The target is a NIPSNAP family protein. The site in play combines a helical stretch, an adjoining loop and a strand whose backbone is available for hydrogen bonding. The binder is a 123-residue nanobody, numbered sequentially along its chain rather than by an antibody scheme.

Target sequence: MRVFQLRTYTLKTPEAAAQYAEIWYAHITSLKAFHIQTHGVFQPLAHERQVIALVSYPENADVPALGAAYMSSDAFRADMAGFDIAMIEKVEETLLGALPASPLQ

Starting nanobody: QVKLEESGGGSVQAGGSLRLSCAASGHIGGINFMGWFRQVPGKEREGVARIMAINDLTWYADSVRDRFTISQDNAKNTVYLQMNSLKLEDTAIYYCTLTHAVGGGTREFHEVWGQGTQVTVSS

Folding the sequences together gives this model.
Amino acid sequence: MRVFQLRTYTLKTPEAAAQYAEIWYAHITSLKAFHIQTHGVFQPLAHERQVIALVSYPENADVPALGAAYMSSDAFRADMAGFDIAMIEKVEETLLGALPASPLQ
Amino acid sequence: QVKLEESGGGSVQAGGSLRLSCAASGHIGGINFMGWFRQVPGKEREGVARIMAINDLTWYADSVRDRFTISQDNAKNTVYLQMNSLKLEDTAIYYCTLTHAVGGGTREFHEVWGQGTQVTVSS
Repeated sequence: MRVFQLRTYTLKTPEAAAQYAEIWYAHITSLKAFHIQTHGVFQPLAHERQVIALVSYPENADVPALGAAYMSSDAFRADMAGFDIAMIEKVEETLLGALPASPLQ
Repeated sequence: QVKLEESGGGSVQAGGSLRLSCAASGHIGGINFMGWFRQVPGKEREGVARIMAINDLTWYADSVRDRFTISQDNAKNTVYLQMNSLKLEDTAIYYCTLTHAVGGGTREFHEVWGQGTQVTVSS
């Protein structure tokens, strides 16, 4: 059973949010090497400064350690090239278990 | 509390070089990055360069890219800014910053600022 996580990124400006949303094209692919699946990437219709991603981790994953390994990777560095990381104001992380009726399992 | 100890700076003729250093001490959160902002009196501060501790990911403002290089020595929690081919427009107060994540389930980034170092480029 995979562990899901909802990630909400708040960027300092709408322009930074648009830039970060574009980075997620690359993140979807680079995350796969770490067995992290992306189930969706969204922008709230009423919030111009946010990007929301729903991801999942392998069962029994050490989520903090896996995240650190990904961030240390050459792939992550390539994805983030040219983007000022200081434009990320806040990251909200919620770990989720899929309920039996969930289409995502 | 995190404290920043800055060094370097001073006066140099256009085309010259300077090297800034900034050492951080105290309790530093997990995700962190260091770098410099600069400010010309009467104007807003602008980012110059940043480096992320865990992976050496760097960022540069367009105005300094290819002339400035940021690097780090994580064993000393110290970052360096090598400033080459200095121009009159690089004259400013340079502030070392450390930004680190605090909090549990919601990570908010807190910025710590150094005292500032004057860099003056003359013709």

Initially, the nanobody's CDR1 and CDR2 loops cover the target from Ala68 to Ala86, while CDR3 runs along target residues Ile88 to Glu93. Each round applies one or more swaps to the template, the best design so far. Every structure, gain, loss and tie described here is computed rather than measured.

## Round 1: I54L

Is the I54L variant predicted to bind more strongly than the template?

Result: No, about equally, so the template stays. In CDR2, Ile54 rests on the target's Ala68, whereas leucine rests on the target's Met71. One hydrophobic contact apparently substitutes for another.

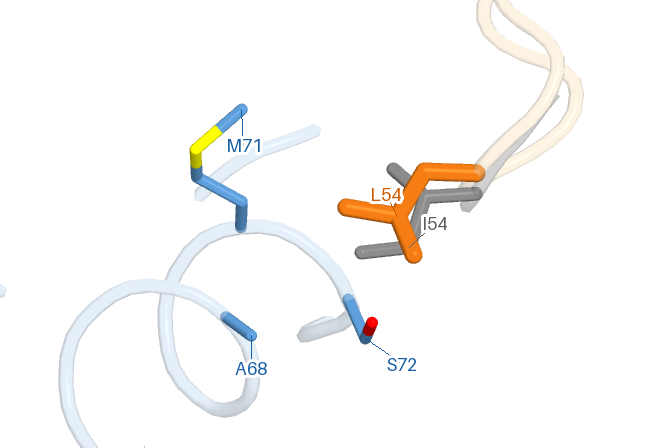
I54L beside target Ala68, Met71 and Ser72, with the old side chain gray, the new one orange and target residues blue. Dashes in these pictures mark polar contacts in a single prediction; a bond that most other predictions lack is treated as absent in the text.

## Round 2: I54P

With I54P, does the modelled binder become less sticky?

Result: Yes, much less. Isoleucine is kept, since proline yields no reliable complex. Proline restricts the backbone and lacks an amide hydrogen, so it may distort the loop facing the target's Ala68.

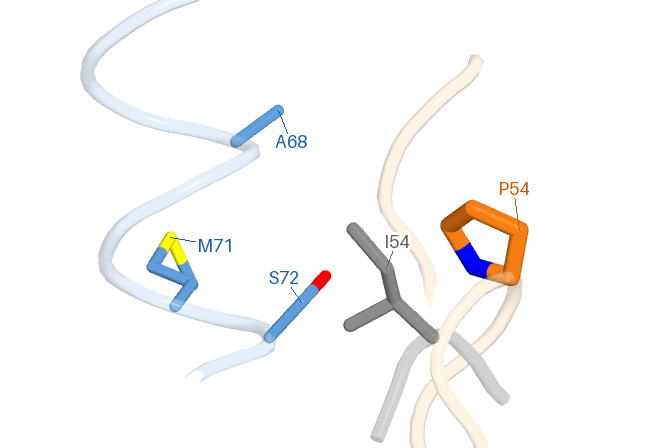
I54P with target Ala68, Met71 and Ser72.

## Round 3: N55V

Does N55V impair predicted binding?

Result: Yes, severely, and it is dropped. CDR2's Asn55 hydrogen-bonds to the backbone of target Met71 and, through its own backbone, to target Arg77. The valine variant cannot be placed with confidence; a branched, nonpolar side chain may suit this polar spot poorly.

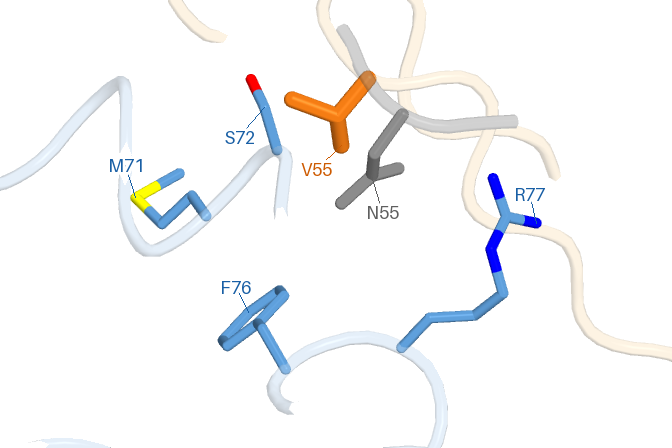
N55V with target Met71, Ser72, Phe76 and Arg77.

## Round 4: T106R

Would T106R change how the binder is expected to hold the target?

Result: Yes, far more weakly, so threonine stays. CDR3's Thr106 lies against target Lys90 and Glu92. Arginine gives no dependable docking, perhaps because it is too long or brings positive charge near that lysine.

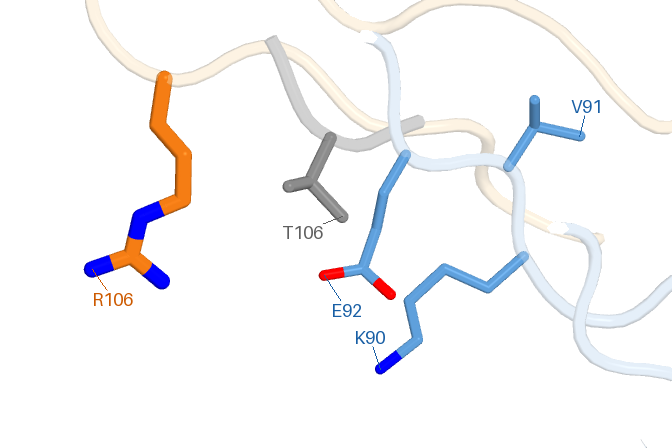
T106R, overlaid on the earlier design's pose, with target Lys90, Val91 and Glu92.

## Round 5: R107L

Does R107L damage binding in the model?

Result: It doesn't; predicted binding improves, and this becomes the template. CDR3's Arg107 forms a salt bridge with target Glu93 but also sits near the target's positive Arg7. Leucine loses both interactions and keeps the backbone hydrogen bond to target Val91. Relieving the repulsion plausibly outweighs losing the bridge.

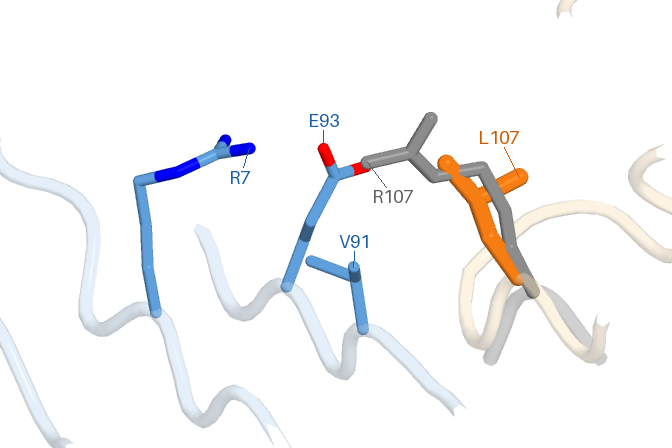
R107L with target Arg7, Val91 and Glu93.

## Round 6: M52Y/N55S/E111Q

Is M52Y/N55S/E111Q a stronger predicted binder than the template?

Result: No, far weaker, and it is discarded. The swaps alter Met52, which touches target Ile85; Asn55, which bonds to target Met71 and Arg77; and Glu111, which pairs with target Lys12. No trustworthy complex emerges, and this round cannot separate the three.

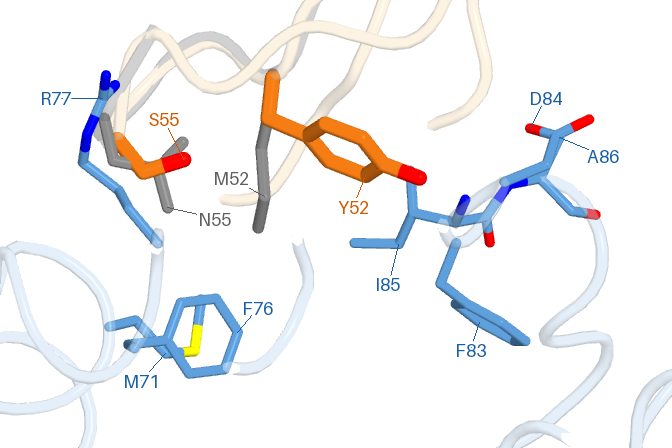
M52Y/N55S, overlaid on the earlier pose, with target Met71, Phe76, Arg77 and Phe83 through Ala86.

## Round 7: F33M/R50L/G105S

Does F33M/R50L/G105S make the binder less sticky in the prediction?

Result: Yes, much less; the template stands. Phe33 covers target Ile85 and Ala86, Arg50 forms a salt bridge with target Asp84, and Gly105 bonds backbone to backbone with target Glu93. Leucine cannot make that bridge, but any of the swaps might explain why the binding mode becomes uncertain.

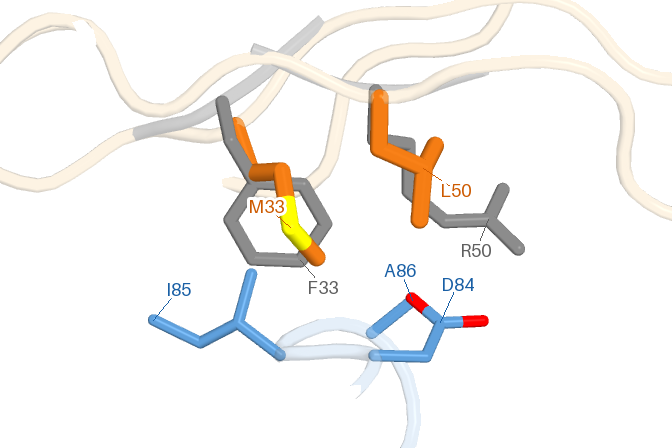
F33M/R50L, overlaid on the earlier pose, with target Asp84, Ile85 and Ala86.

## Round 8: W59F/G105E/F109M

Is W59F/G105E/F109M expected to impair binding?

Result: Yes, heavily, and nothing is kept. Trp59 leans on target Asp84, while Gly105 and Phe109 hold the target strand at Glu93 and at Ile88 and Glu89. The variant has no convincing placement. Reduced aromatic surface or a new acid near Glu93 could each contribute.

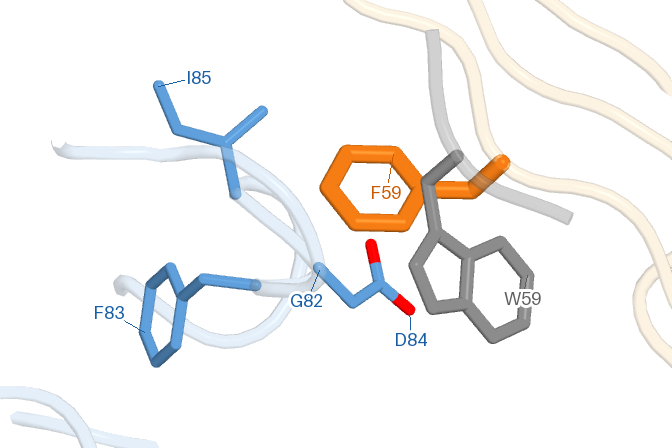
W59F with target Gly82, Phe83, Asp84 and Ile85.

## Round 9: I54T

Would I54T leave the modelled binder binding any differently?

Result: Yes, more weakly, so it is rejected. In this template Ile54 grazes target Ala68, Met71 and Ser72; threonine brushes only Ser72. Although the binder's Leu107 gains contact with target Val91, position 54 seems to prefer a larger, greasier side chain.

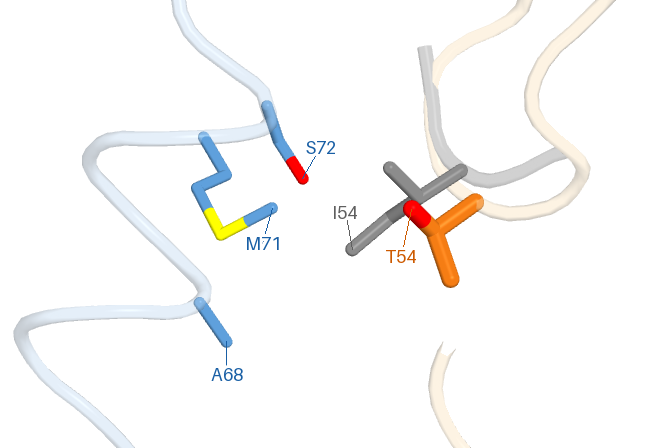
I54T with target Ala68, Met71 and Ser72.

## Round 10: E108R

Does E108R damage predicted binding?

Result: It does; binding suffers, and glutamate stays. CDR3's Glu108 lies against target Lys90. Arginine puts a positive charge beside that positive lysine, a likely source of repulsion.

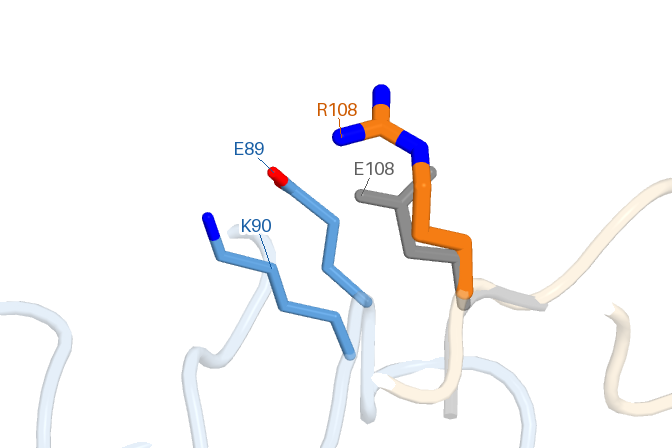
E108R with target Glu89 and Lys90.

## Round 11: L107I

Is L107I computed to bind more strongly than the template?

Result: No, the two are about equivalent, and leucine remains. Both keep the backbone hydrogen bond to target Val91, and both are uncharged, consistent with the reading of round 5.

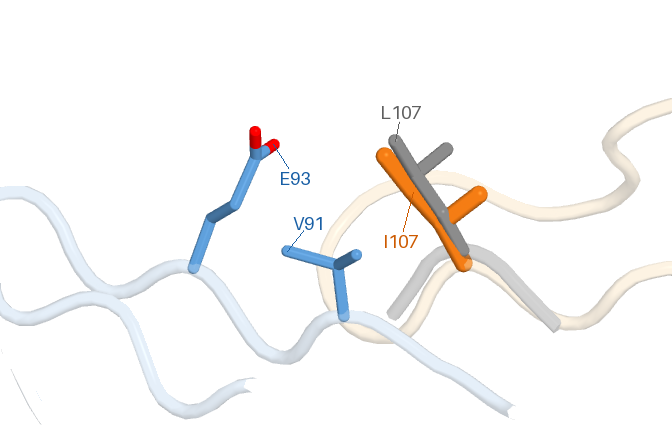
L107I with target Val91 and Glu93.

## Round 12: W59N

With W59N, is the binder expected to lose stickiness?

Result: Yes, a great deal, so tryptophan stays. Its broad ring lies against Asp84 in the target loop. Small, polar asparagine probably cannot replace that surface, and the model finds no secure fit.

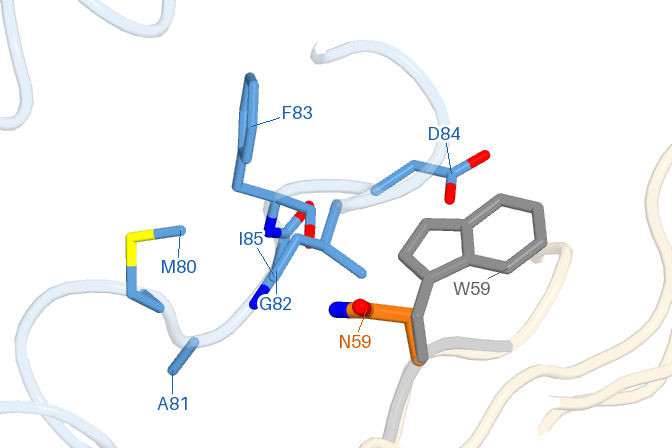
W59N, overlaid on the earlier pose, with target Met80 through Ile85.

## Round 13: N55S

Does N55S impair modelled binding?

Result: No, it improves it greatly and becomes the template. Serine gives up asparagine's hydrogen bond to target Met71, keeps the backbone bond to target Arg77 and now nestles against target Phe76. Elsewhere, Ile54 settles onto target Ala68 and Leu107 onto target Val91, while Phe109 loses target Ile88.

A small polar residue may let CDR2 seat better than either asparagine or valine allows. Round 6's loss now points to M52Y, E111Q or the combination.

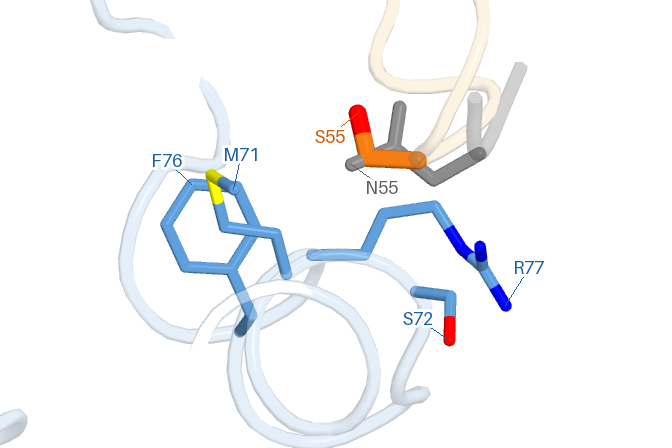
N55S with target Met71, Ser72, Phe76 and Arg77.

## Round 14: G29S/G104T/E108R

Would G29S/G104T/E108R alter predicted binding?

Result: Yes, it strengthens it, and all three swaps carry forward. Positions 29 and 104 make no lasting target contact before or after. Arg108 lies against target Lys90 despite their like charges, and Phe109 now presses on target Ile88 and Glu89.

The contacts do not fully explain this gain, since E108R alone was unfavorable on the previous template. Replacing glycines might stiffen the loops, but no single swap can take credit.

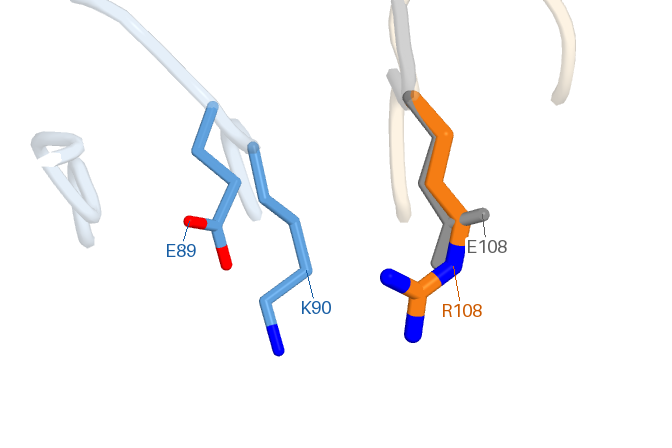
E108R with target Glu89 and Lys90.

## Round 15: M52F/I54L/L107W

Does M52F/I54L/L107W damage computed binding?

Result: It does, badly, and the template is unchanged. Met52 fits against target Phe76 and Ile85, Ile54 against the target helix, and Leu107 bonds to target Val91. The variant lacks a credible docking. I54L was neutral earlier, so the two bulky aromatics are the likelier suspects.

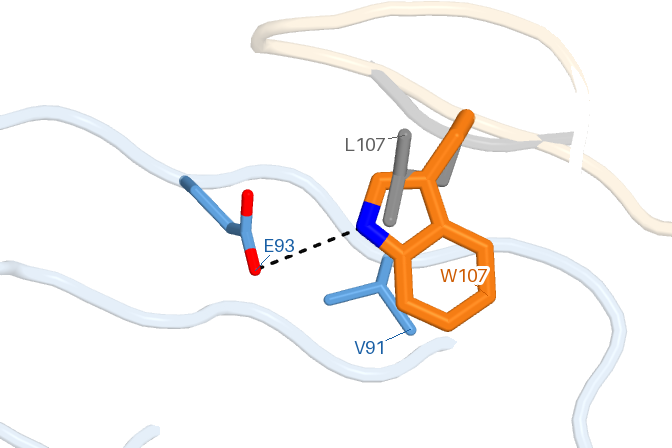
L107W with target Val91 and Glu93.

## Round 16: F33V/G105H/F109N

Is F33V/G105H/F109N predicted to outdo the template?

Result: No, it is far weaker and is set aside, with no reliable complex. It removes the rings covering target Ile85 and Ala86 (Phe33) and target Ile88 and Glu89 (Phe109), and enlarges Gly105 beside target Glu93. The individual costs are unknown.

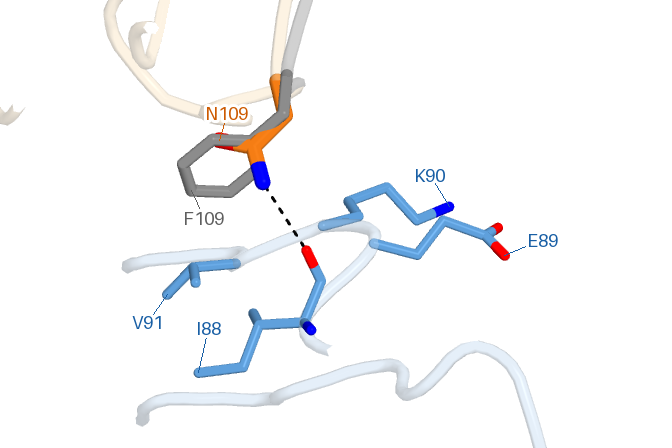
F109N with target Ile88, Glu89, Lys90 and Val91.

## Round 17: F109L

Does F109L leave the modelled binder less sticky?

Result: Yes, much less, so phenylalanine stays. Leucine still reaches target Ile88 but loses Glu89, and the binder's Leu57 slips off target Arg77. Hydrophobicity alone seems insufficient here; the ring's breadth probably matters.

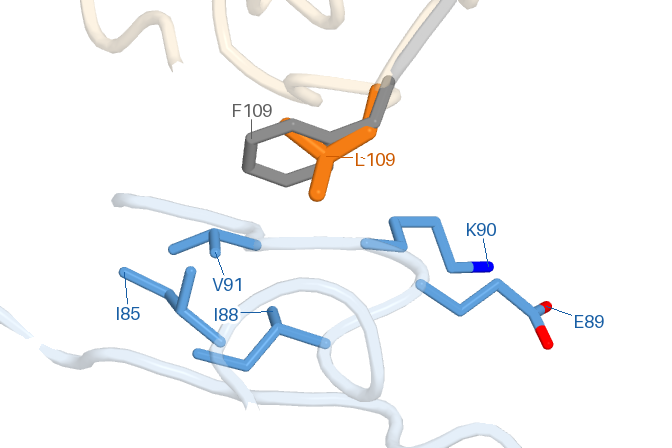
F109L with target Ile85 and Ile88 through Val91.

## Round 18: S55N/T104G/L107W

Does S55N/T104G/L107W impair predicted binding?

Result: Yes, sharply, and it is not adopted. Asn55 regains its bond to target Met71, and Gly104 skims target Glu93. Trp107 touches target Val91 and hydrogen-bonds to Glu93, while Arg108 gains a salt bridge with target Glu89.

However, binder positions 52 and 55 lose target Phe76, Ile54 loses target Met71, and Thr106 loses target Lys90. Undoing N55S plausibly contributes, though it is not isolated here. New polar bonds do not guarantee a better design.

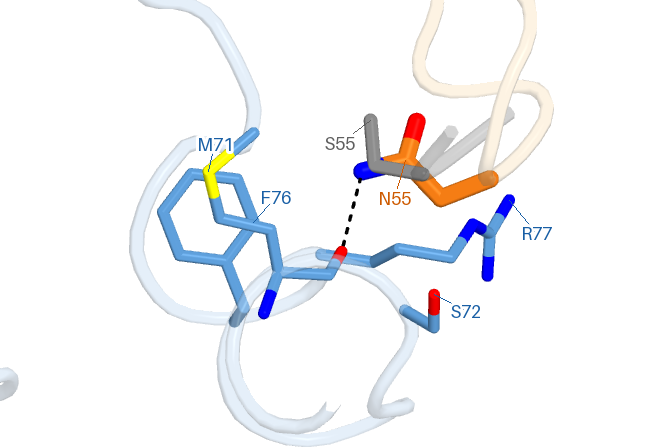
S55N with target Met71, Ser72, Phe76 and Arg77.

## What the target wants

The best design is that of round 14, carrying G29S/N55S/G104T/R107L/E108R. It has a confidently modelled interface and is predicted to bind far better than the start.

Final nanobody: QVKLEESGGGSVQAGGSLRLSCAASGHISGINFMGWFRQVPGKEREGVARIMAISDLTWYADSVRDRFTISQDNAKNTVYLQMNSLKLEDTAIYYCTLTHAVGTGTLRFHEVWGQGTQVTVSS

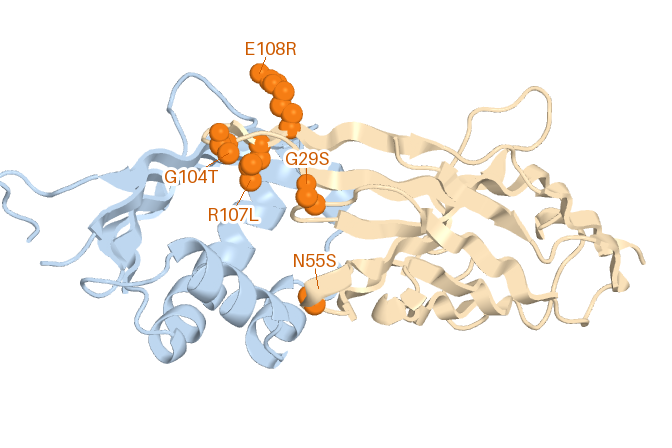
The final complex, with the target pale blue, the binder pale orange and side chains that differ from the start as orange spheres.

On the target's helical side, the predictions favor isoleucine or leucine at binder position 54 and a small polar serine at 55, beside target Phe76. Binder Ile31 and Leu57 add packing but were never varied. Around target Asp84 to Ala86, they favor keeping the broad Trp59, along with Phe33, Met52 and the salt-bridging Arg50, though those three were changed only in combinations.

Along the target strand, they favor backbone hydrogen bonds from binder positions 105 and 107, with Gly105 retained, a compact Thr106, an uncharged aliphatic residue at 107 and an aromatic Phe109. Arg108 is supported only alongside its companion swaps.

The predictions argue against proline or threonine at 54, valine at 55, arginine at 106, and shrinking the rings at 59 or 109. Positive charge near the target's Arg7 or Lys90 deserves caution, as do bulky aromatics at binder positions 52 and 107, which appear only in losing combinations.